User: The target is a DUF4325 domain-containing protein from Bacteroidota, possibly just one domain of it, and the binder is a 63-residue minibinder.

Target sequence: MKDILLLRKKFGNVTGLRHCSVSDKSGEDFYHEFLNEEFKKSFEKGNVLVVDLDGNRGYSPSFIDESFGNLVYDFNLQNVSKYLEIKSDTFKFWEASIKDVTLPLWEIRRQNKNLPKKTKSHKAWWRFIDNKFEEKVWIECNKQ

Starting binder: MTERERGMQRDLEEHPREFGRINAQKVALQRRNPYDPDALNEPDRAFARAVARYERKLARYGQ

Predicted complex (target, then binder):
Amino acid sequence: MKDILLLRKKFGNVTGLRHCSVSDKSGEDFYHEFLNEEFKKSFEKGNVLVVDLDGNRGYSPSFIDESFGNLVYDFNLQNVSKYLEIKSDTFKFWEASIKDVTLPLWEIRRQNKNLPKKTKSHKAWWRFIDNKFEEKVWIECNKQ
Amino acid sequence: MTERERGMQRDLEEHPREFGRINAQKVALQRRNPYDPDALNEPDRAFARAVARYERKLARYGQ
Repeated sequence: MKDILLLRKKFGNVTGLRHCSVSDKSGEDFYHEFLNEEFKKSFEKGNVLVVDLDGNRGYSPSFIDESFGNLVYDFNLQNVSKYLEIKSDTFKFWEASIKDVTLPLWEIRRQNKNLPKKTKSHKAWWRFIDNKFEEKVWIECNKQ
Repeated sequence: MTERERGMQRDLEEHPREFGRINAQKVALQRRNPYDPDALNEPDRAFARAVARYERKLARYGQ
């Protein structure tokens, strides 16, 4: 079974950069506002979440990196690789780039405990630890 | 198809190709600097320039 997340319907034609502190509609925003919860729901049901990137002007590399990298930090590569699919027909290279570059590099980051930067306070969000979902504020805002 | 329409079609087709080249730059920089998020600053600037150029082309086609 597959669930679908249409990024354009959430963030529109033009997205921002990596962090909330440098742009609106950032990768940090997308992850915490939509992607974390939607992925958790799909993973919990045993469904693949398809994130559809089509229908806009494109994405900055840092937006993509922050959005999908955080999934690996919170759910690890094995689970993200199994339950995440990227659909990007217009910008086909995102499908391979996310799978083969972004996700593996963030797994190394996760293993080294190199914490993602949070530039805004966020509501509690999900991680998968010891075969259980846990929701809390895992990382406090780093204003500087 | 008019010449204006042919020019618009060429520009619409080039936009995804330009982003493909920006992604190749991104991949190369990430592989050289796998733990440095600032490695993507130049690809981000290239993305911003590409979007600005494309938006100007769309505005010209609206005449």

Where does the binder sit?

Expert: Its two helices cover a site that includes the target's R57 to S62 stretch, D65, the aromatic pair F91 and F93, and a helical surface bearing S97, V101 and L105. All structures and effects described here are computed predictions, untested by experiment.

User: Binder G20, in helix 1, only grazes target F93. Does G20E make the binder bind better?

Expert: No, predicted binding stays about the same. E20 rests against F93, while binder D44 loses its packing against target S62. The starting design remains the running best.

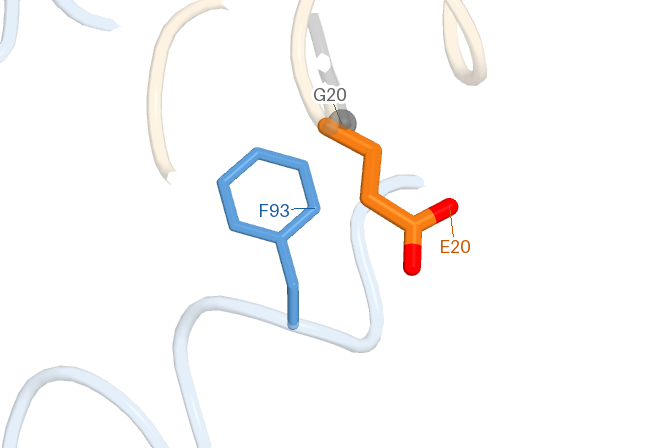
G20E beside target F93, with the old residue gray, the new one orange and target residues blue. In every panel, a dashed line is a polar contact in that particular model; a bond that most other predictions lack is treated as absent in the text.

User: Binder F47, in helix 2, lies across target G58, Y59, S60 and P61. How would F47E change the interaction?

Expert: It would be expected to weaken it greatly. No reliable bound arrangement emerges, but putting a charge where a ring covered the target is probably costly.

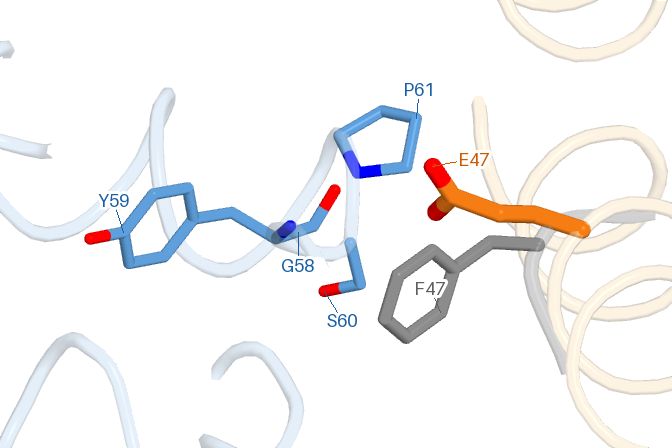
F47E laid onto the earlier design's pose, with target G58 to P61.

User: Binder Y54, in helix 2, leans on target R57. How does Y54E stack up against the running best?

Expert: Behind it in predicted binding, with an uncertain placement. Glutamate could in principle pair with arginine, but the broad tyrosine ring may support R57 better from here.

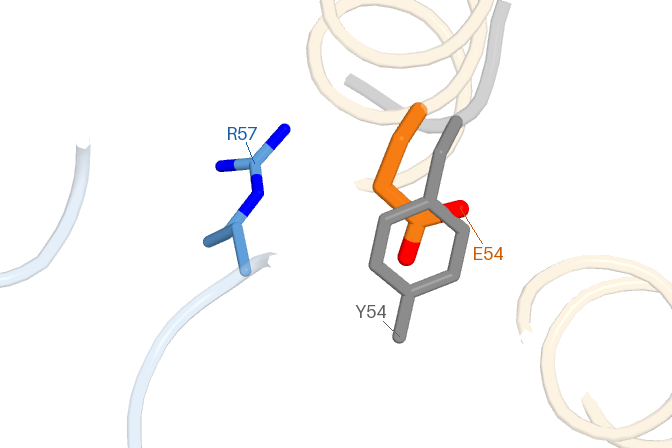
Y54E with target R57.

User: Binder Y35, in the loop, touches target I108. Is Y35K better, worse or the same?

Expert: About the same, as modelled. K35 gives up I108 and just brushes target N112, suggesting that the original contact contributes little.

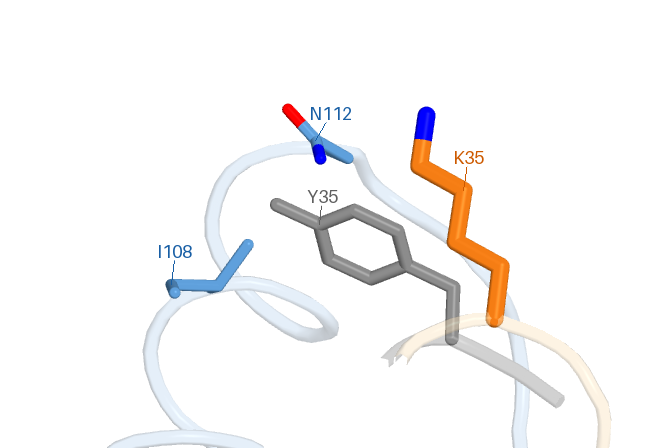
Y35K with target I108 and N112.

User: Binder F19, in helix 1, contacts target G58, F91 and F93. What happens to binding with F19L?

Expert: Predicted binding improves greatly, and this mutant becomes the running best. L19 keeps F91 and F93 but leaves G58, and binder K26 loses its hydrogen bond to target S97. Those losses don't explain the gain; perhaps the smaller leucine fits more comfortably against the target's rings.

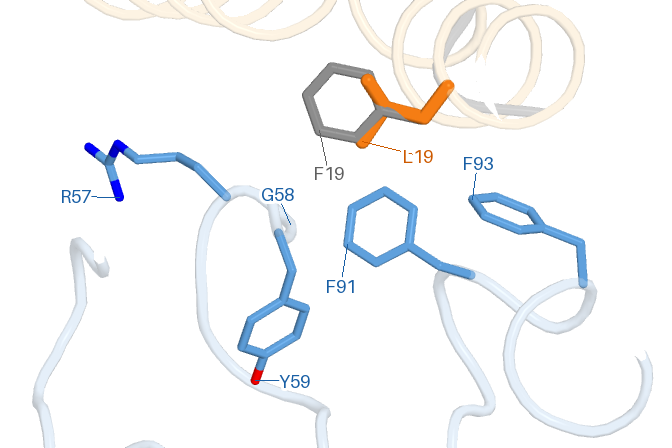
F19L with target G58, F91 and F93.

User: With F19L carried forward, does V51W improve binding? Binder V51, in helix 2, scarcely reaches target R57.

Expert: No, it is predicted to bind worse. W51 presses against target V14 and R57, while binder K26 loses contact with target W94. The added bulk may shift the binder unfavorably.

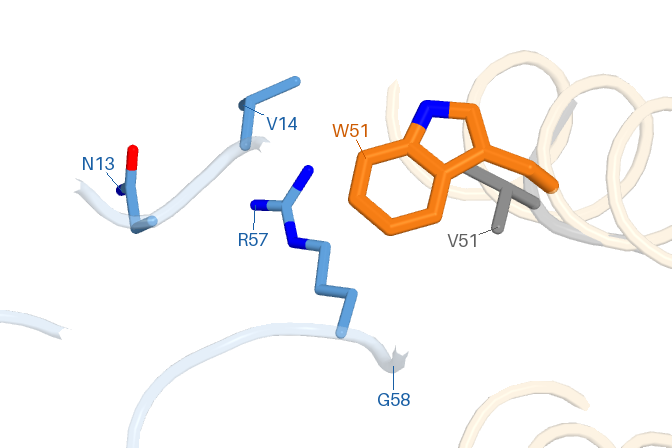
V51W with target V14 and R57.

User: Binder N23, in helix 1, touches target F93 and hydrogen-bonds to target S97. How would N23Y change the interaction?

Expert: It would weaken it sharply, according to the prediction, which gives no dependable pose. Tyrosine is probably too large to reproduce asparagine's close polar contact.

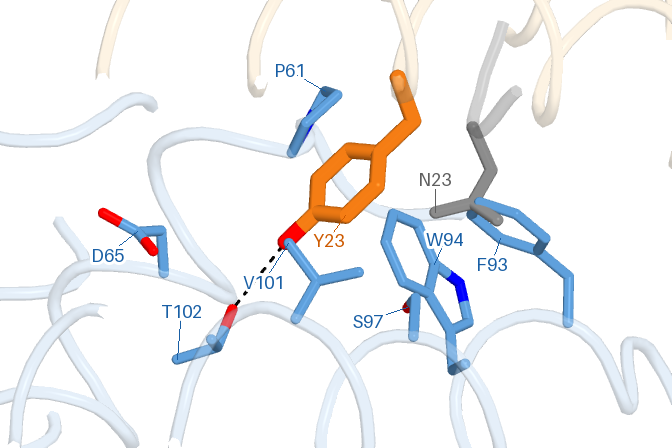
N23Y with target F93, S97 and their neighbors.

User: Binder Q30, in helix 1, hydrogen-bonds to target D65 and lies against target L105. How does Q30W compare with the running best?

Expert: Far behind it in predicted binding. Its contacts are uncertain, but a bulky, rigid indole seems a poor stand-in for the flexible amide that reaches D65.

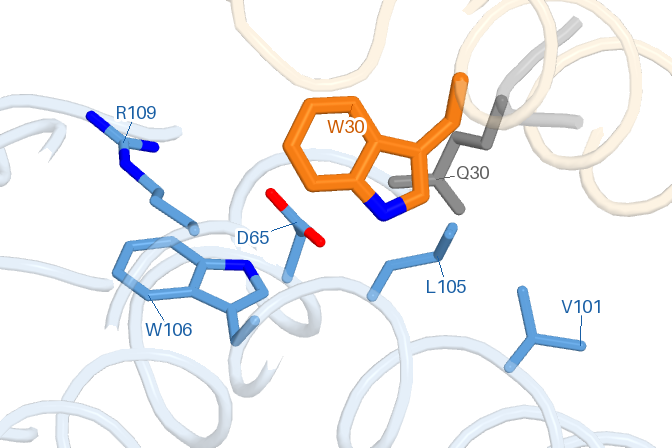
Q30W with target D65 and L105.

User: Binder D44, in helix 2, touches target L17 and S62, hydrogen-bonding to that serine's backbone and side chain. Is D44T better, worse or the same?

Expert: Much worse, as computed, with no convincing pose. Threonine lacks the carboxylate that probably lets aspartate engage backbone and hydroxyl together.

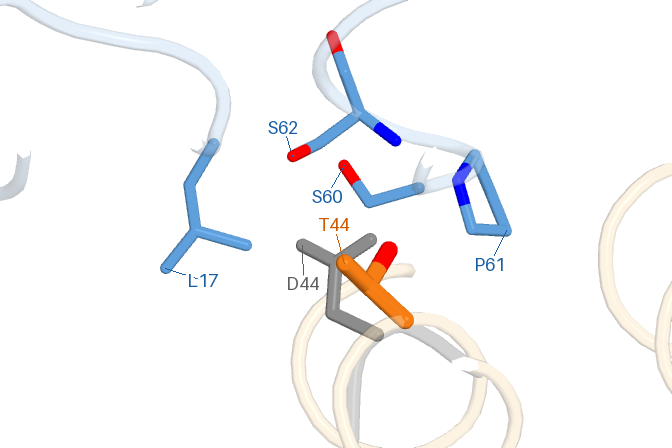
D44T laid onto the earlier design's pose, with target L17 and S62.

User: Binder H15, in helix 1, hydrogen-bonds to the backbone of target R57 and rests on target F91. What happens with H15T?

Expert: Predicted binding deteriorates severely, and the placement becomes unclear. Threonine is probably too short to span R57 and F91.

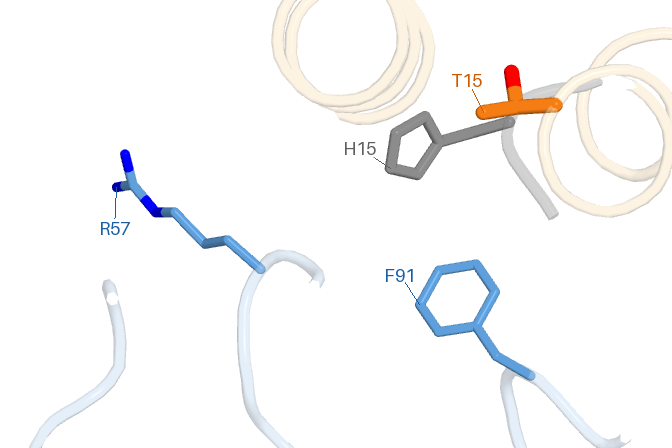
H15T with target R57 and F91.

User: Back at binder D44, which meets target L17 and bonds to target S62, does D44Y improve binding?

Expert: No, it is predicted to bind far worse, without a trustworthy pose. Both a small and a large hydroxyl-bearing replacement fare badly, which suggests that aspartate's compact carboxylate is what matters.

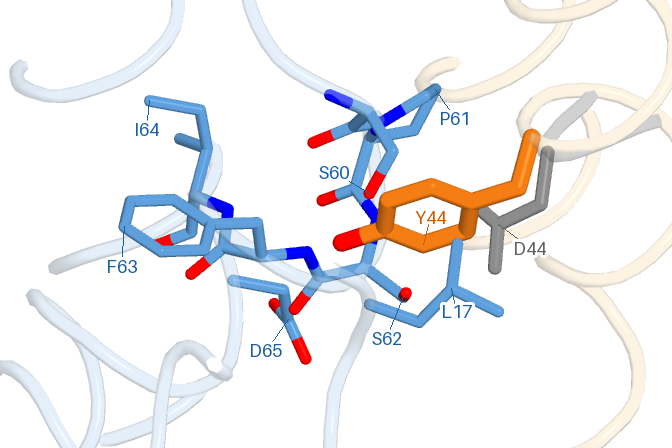
D44Y laid onto the earlier design's pose, with target L17 and S60 to D65.

User: How would H15E change the interaction, replacing the binder histidine that bridges target R57 and F91?

Expert: It would be expected to weaken it greatly, and the bound geometry is unresolved. A negative charge near arginine sounds attractive, but histidine's bond is to the backbone. Like threonine, glutamate has no ring to offer F91, which may be their shared weakness.

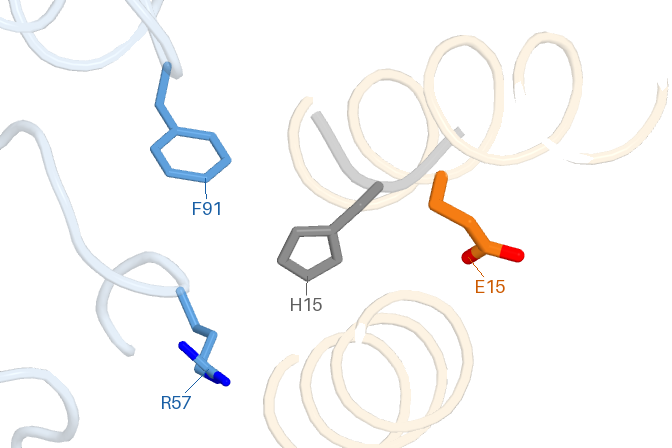
H15E laid onto the earlier design's pose, with target R57 and F91.

User: Binder F47 covers the target loop around G58 to S60. How does F47D stack up against the running best?

Expert: Far behind it, the prediction says, with no settled pose. As with glutamate, the likely cost is stripping water from a charge while giving up nonpolar contact.

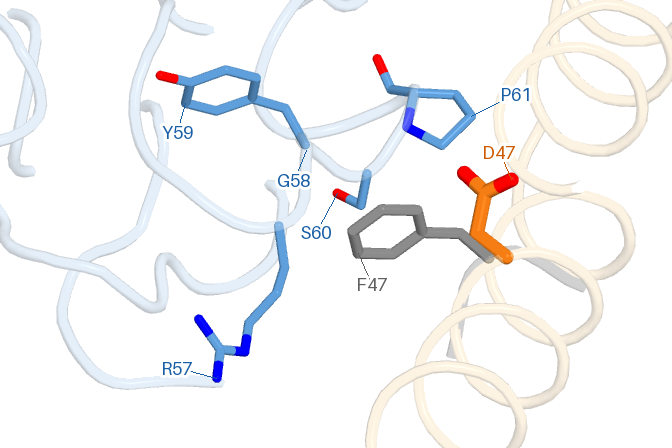
F47D laid onto the earlier design's pose, with target R57 to P61.

User: Returning to binder Q30, which bonds to target D65 and touches target L105, is Q30H better, worse or the same?

Expert: Much worse in predicted binding. H30 keeps L105 but loses the D65 bond. Binder Y35 gains contact with target R109 and N114, while binder K26 loses target W94. Taken with Q30W, this suggests that glutamine's bond to D65 is hard to replace with a ring.

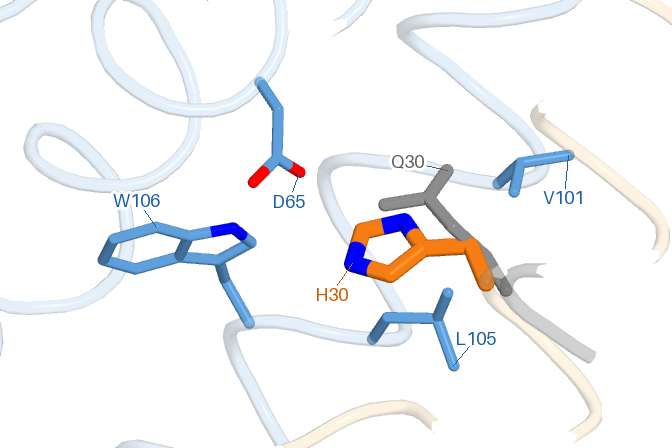
Q30H with target D65 and L105.

User: Binder P16, in helix 1, sits against target F91. What happens to binding with P16Q?

Expert: Predicted binding improves, making F19L+P16Q the running best. Q16 retains F91 and adds a hydrogen bond to the backbone of target T90. That bond may help, as may removing a proline from a helix.

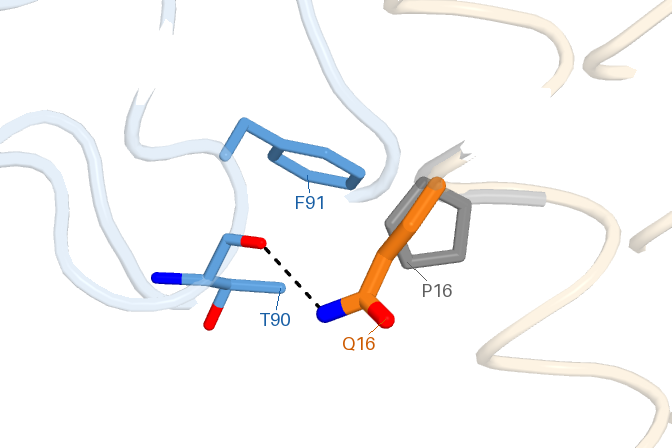
P16Q with target T90 and F91.

User: Binder Q16 now bonds to target T90 and touches target F91. Does Q16I make it bind better?

Expert: No, predicted binding stays about level, so Q16 stays. I16 nestles against T90 and F91 without the hydrogen bond. Either packing compensates, or removing proline accounts for much of the earlier gain.

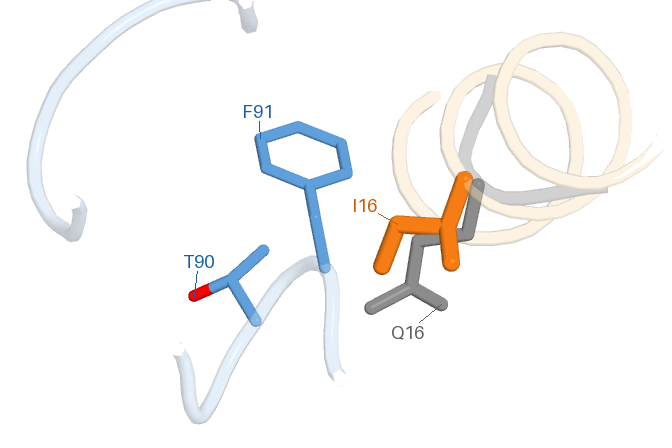
Q16I with target T90 and F91.

User: In the running best, binder F47 contacts target G58, Y59 and S60. How would F47V change the interaction?

Expert: It is predicted to strengthen it, so F47V joins the running best. V47 contacts target G58 and P61, and binder V51 now reaches G58. Binder K26 trades its hydrogen bond to target T102 for one to target S97, while binder I22 loses P61. Unlike the acids, valine keeps this position nonpolar, and its smaller size may let helix 2 settle closer.

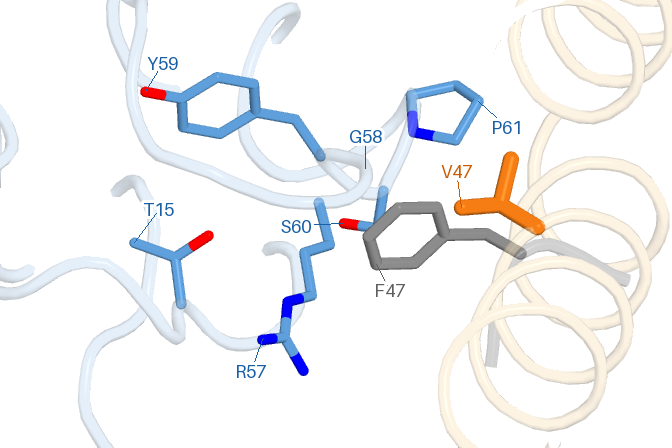
F47V with target G58 to P61.

User: Binder E55, in helix 2, lies against target R57 and forms a salt bridge with it. How does E55N compare with the running best?

Expert: Roughly level in predicted binding, so E55 stays. N55 hydrogen-bonds to R57, suggesting that a neutral polar partner can serve about as well.

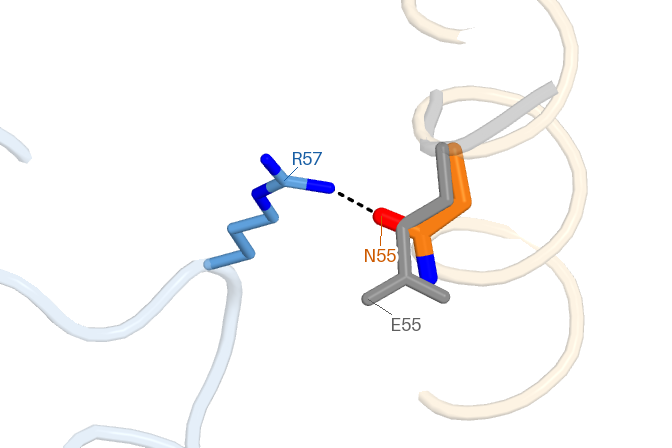
E55N with target R57.

User: Binder G20 makes only glancing contact with target F93. Is G20Y better, worse or the same?

Expert: About the same, as modelled, so G20 stays. Y20 lies against F93, but as with glutamate, the extra contact seems to add little.

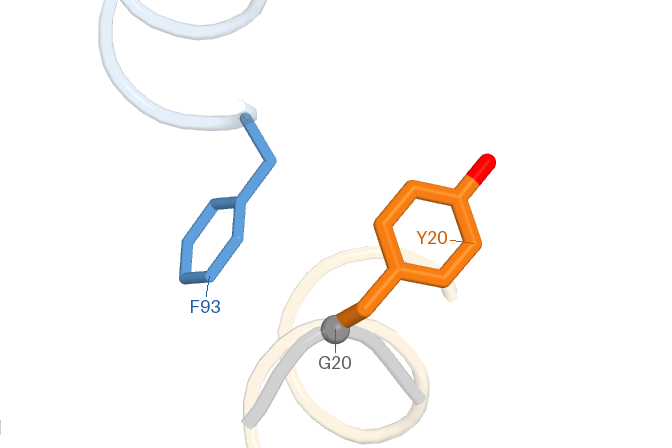
G20Y with target F93.

User: Which design comes out best overall?

Expert: P16Q+F19L+F47V, which is predicted to bind far better than the start and has a confidently modelled interface.

Final binder: MTERERGMQRDLEEHQRELGRINAQKVALQRRNPYDPDALNEPDRAVARAVARYERKLARYGQ

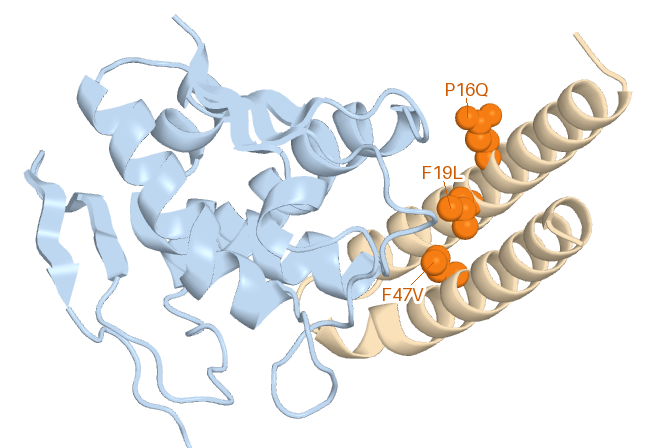
The final complex, with the target pale blue, the binder pale orange and the side chains of P16Q+F19L+F47V as orange spheres.

User: What does this target want from a binder?

Expert: The predictions favor well-matched polar side chains at binder H15, N23, Q30 and D44. Histidine meets the target's R57 backbone and F91, the amides reach target S97 and D65, and aspartate holds target S62. Every substitution tried at these positions causes a large predicted loss.

They also favor modest nonpolar side chains over phenylalanine at binder 19 and 47: leucine against target F91 and F93, and valine against target G58 and P61. Binder 16 does well with glutamine or isoleucine in place of proline, and binder 54 with tyrosine against target R57. Binder 20, 35 and 55 tolerate the replacements tried.

The predictions argue against acids at binder 15, 47 and 54, and against introducing rings at binder 23, 30, 44 and 51. Fit appears to matter more here than added bulk.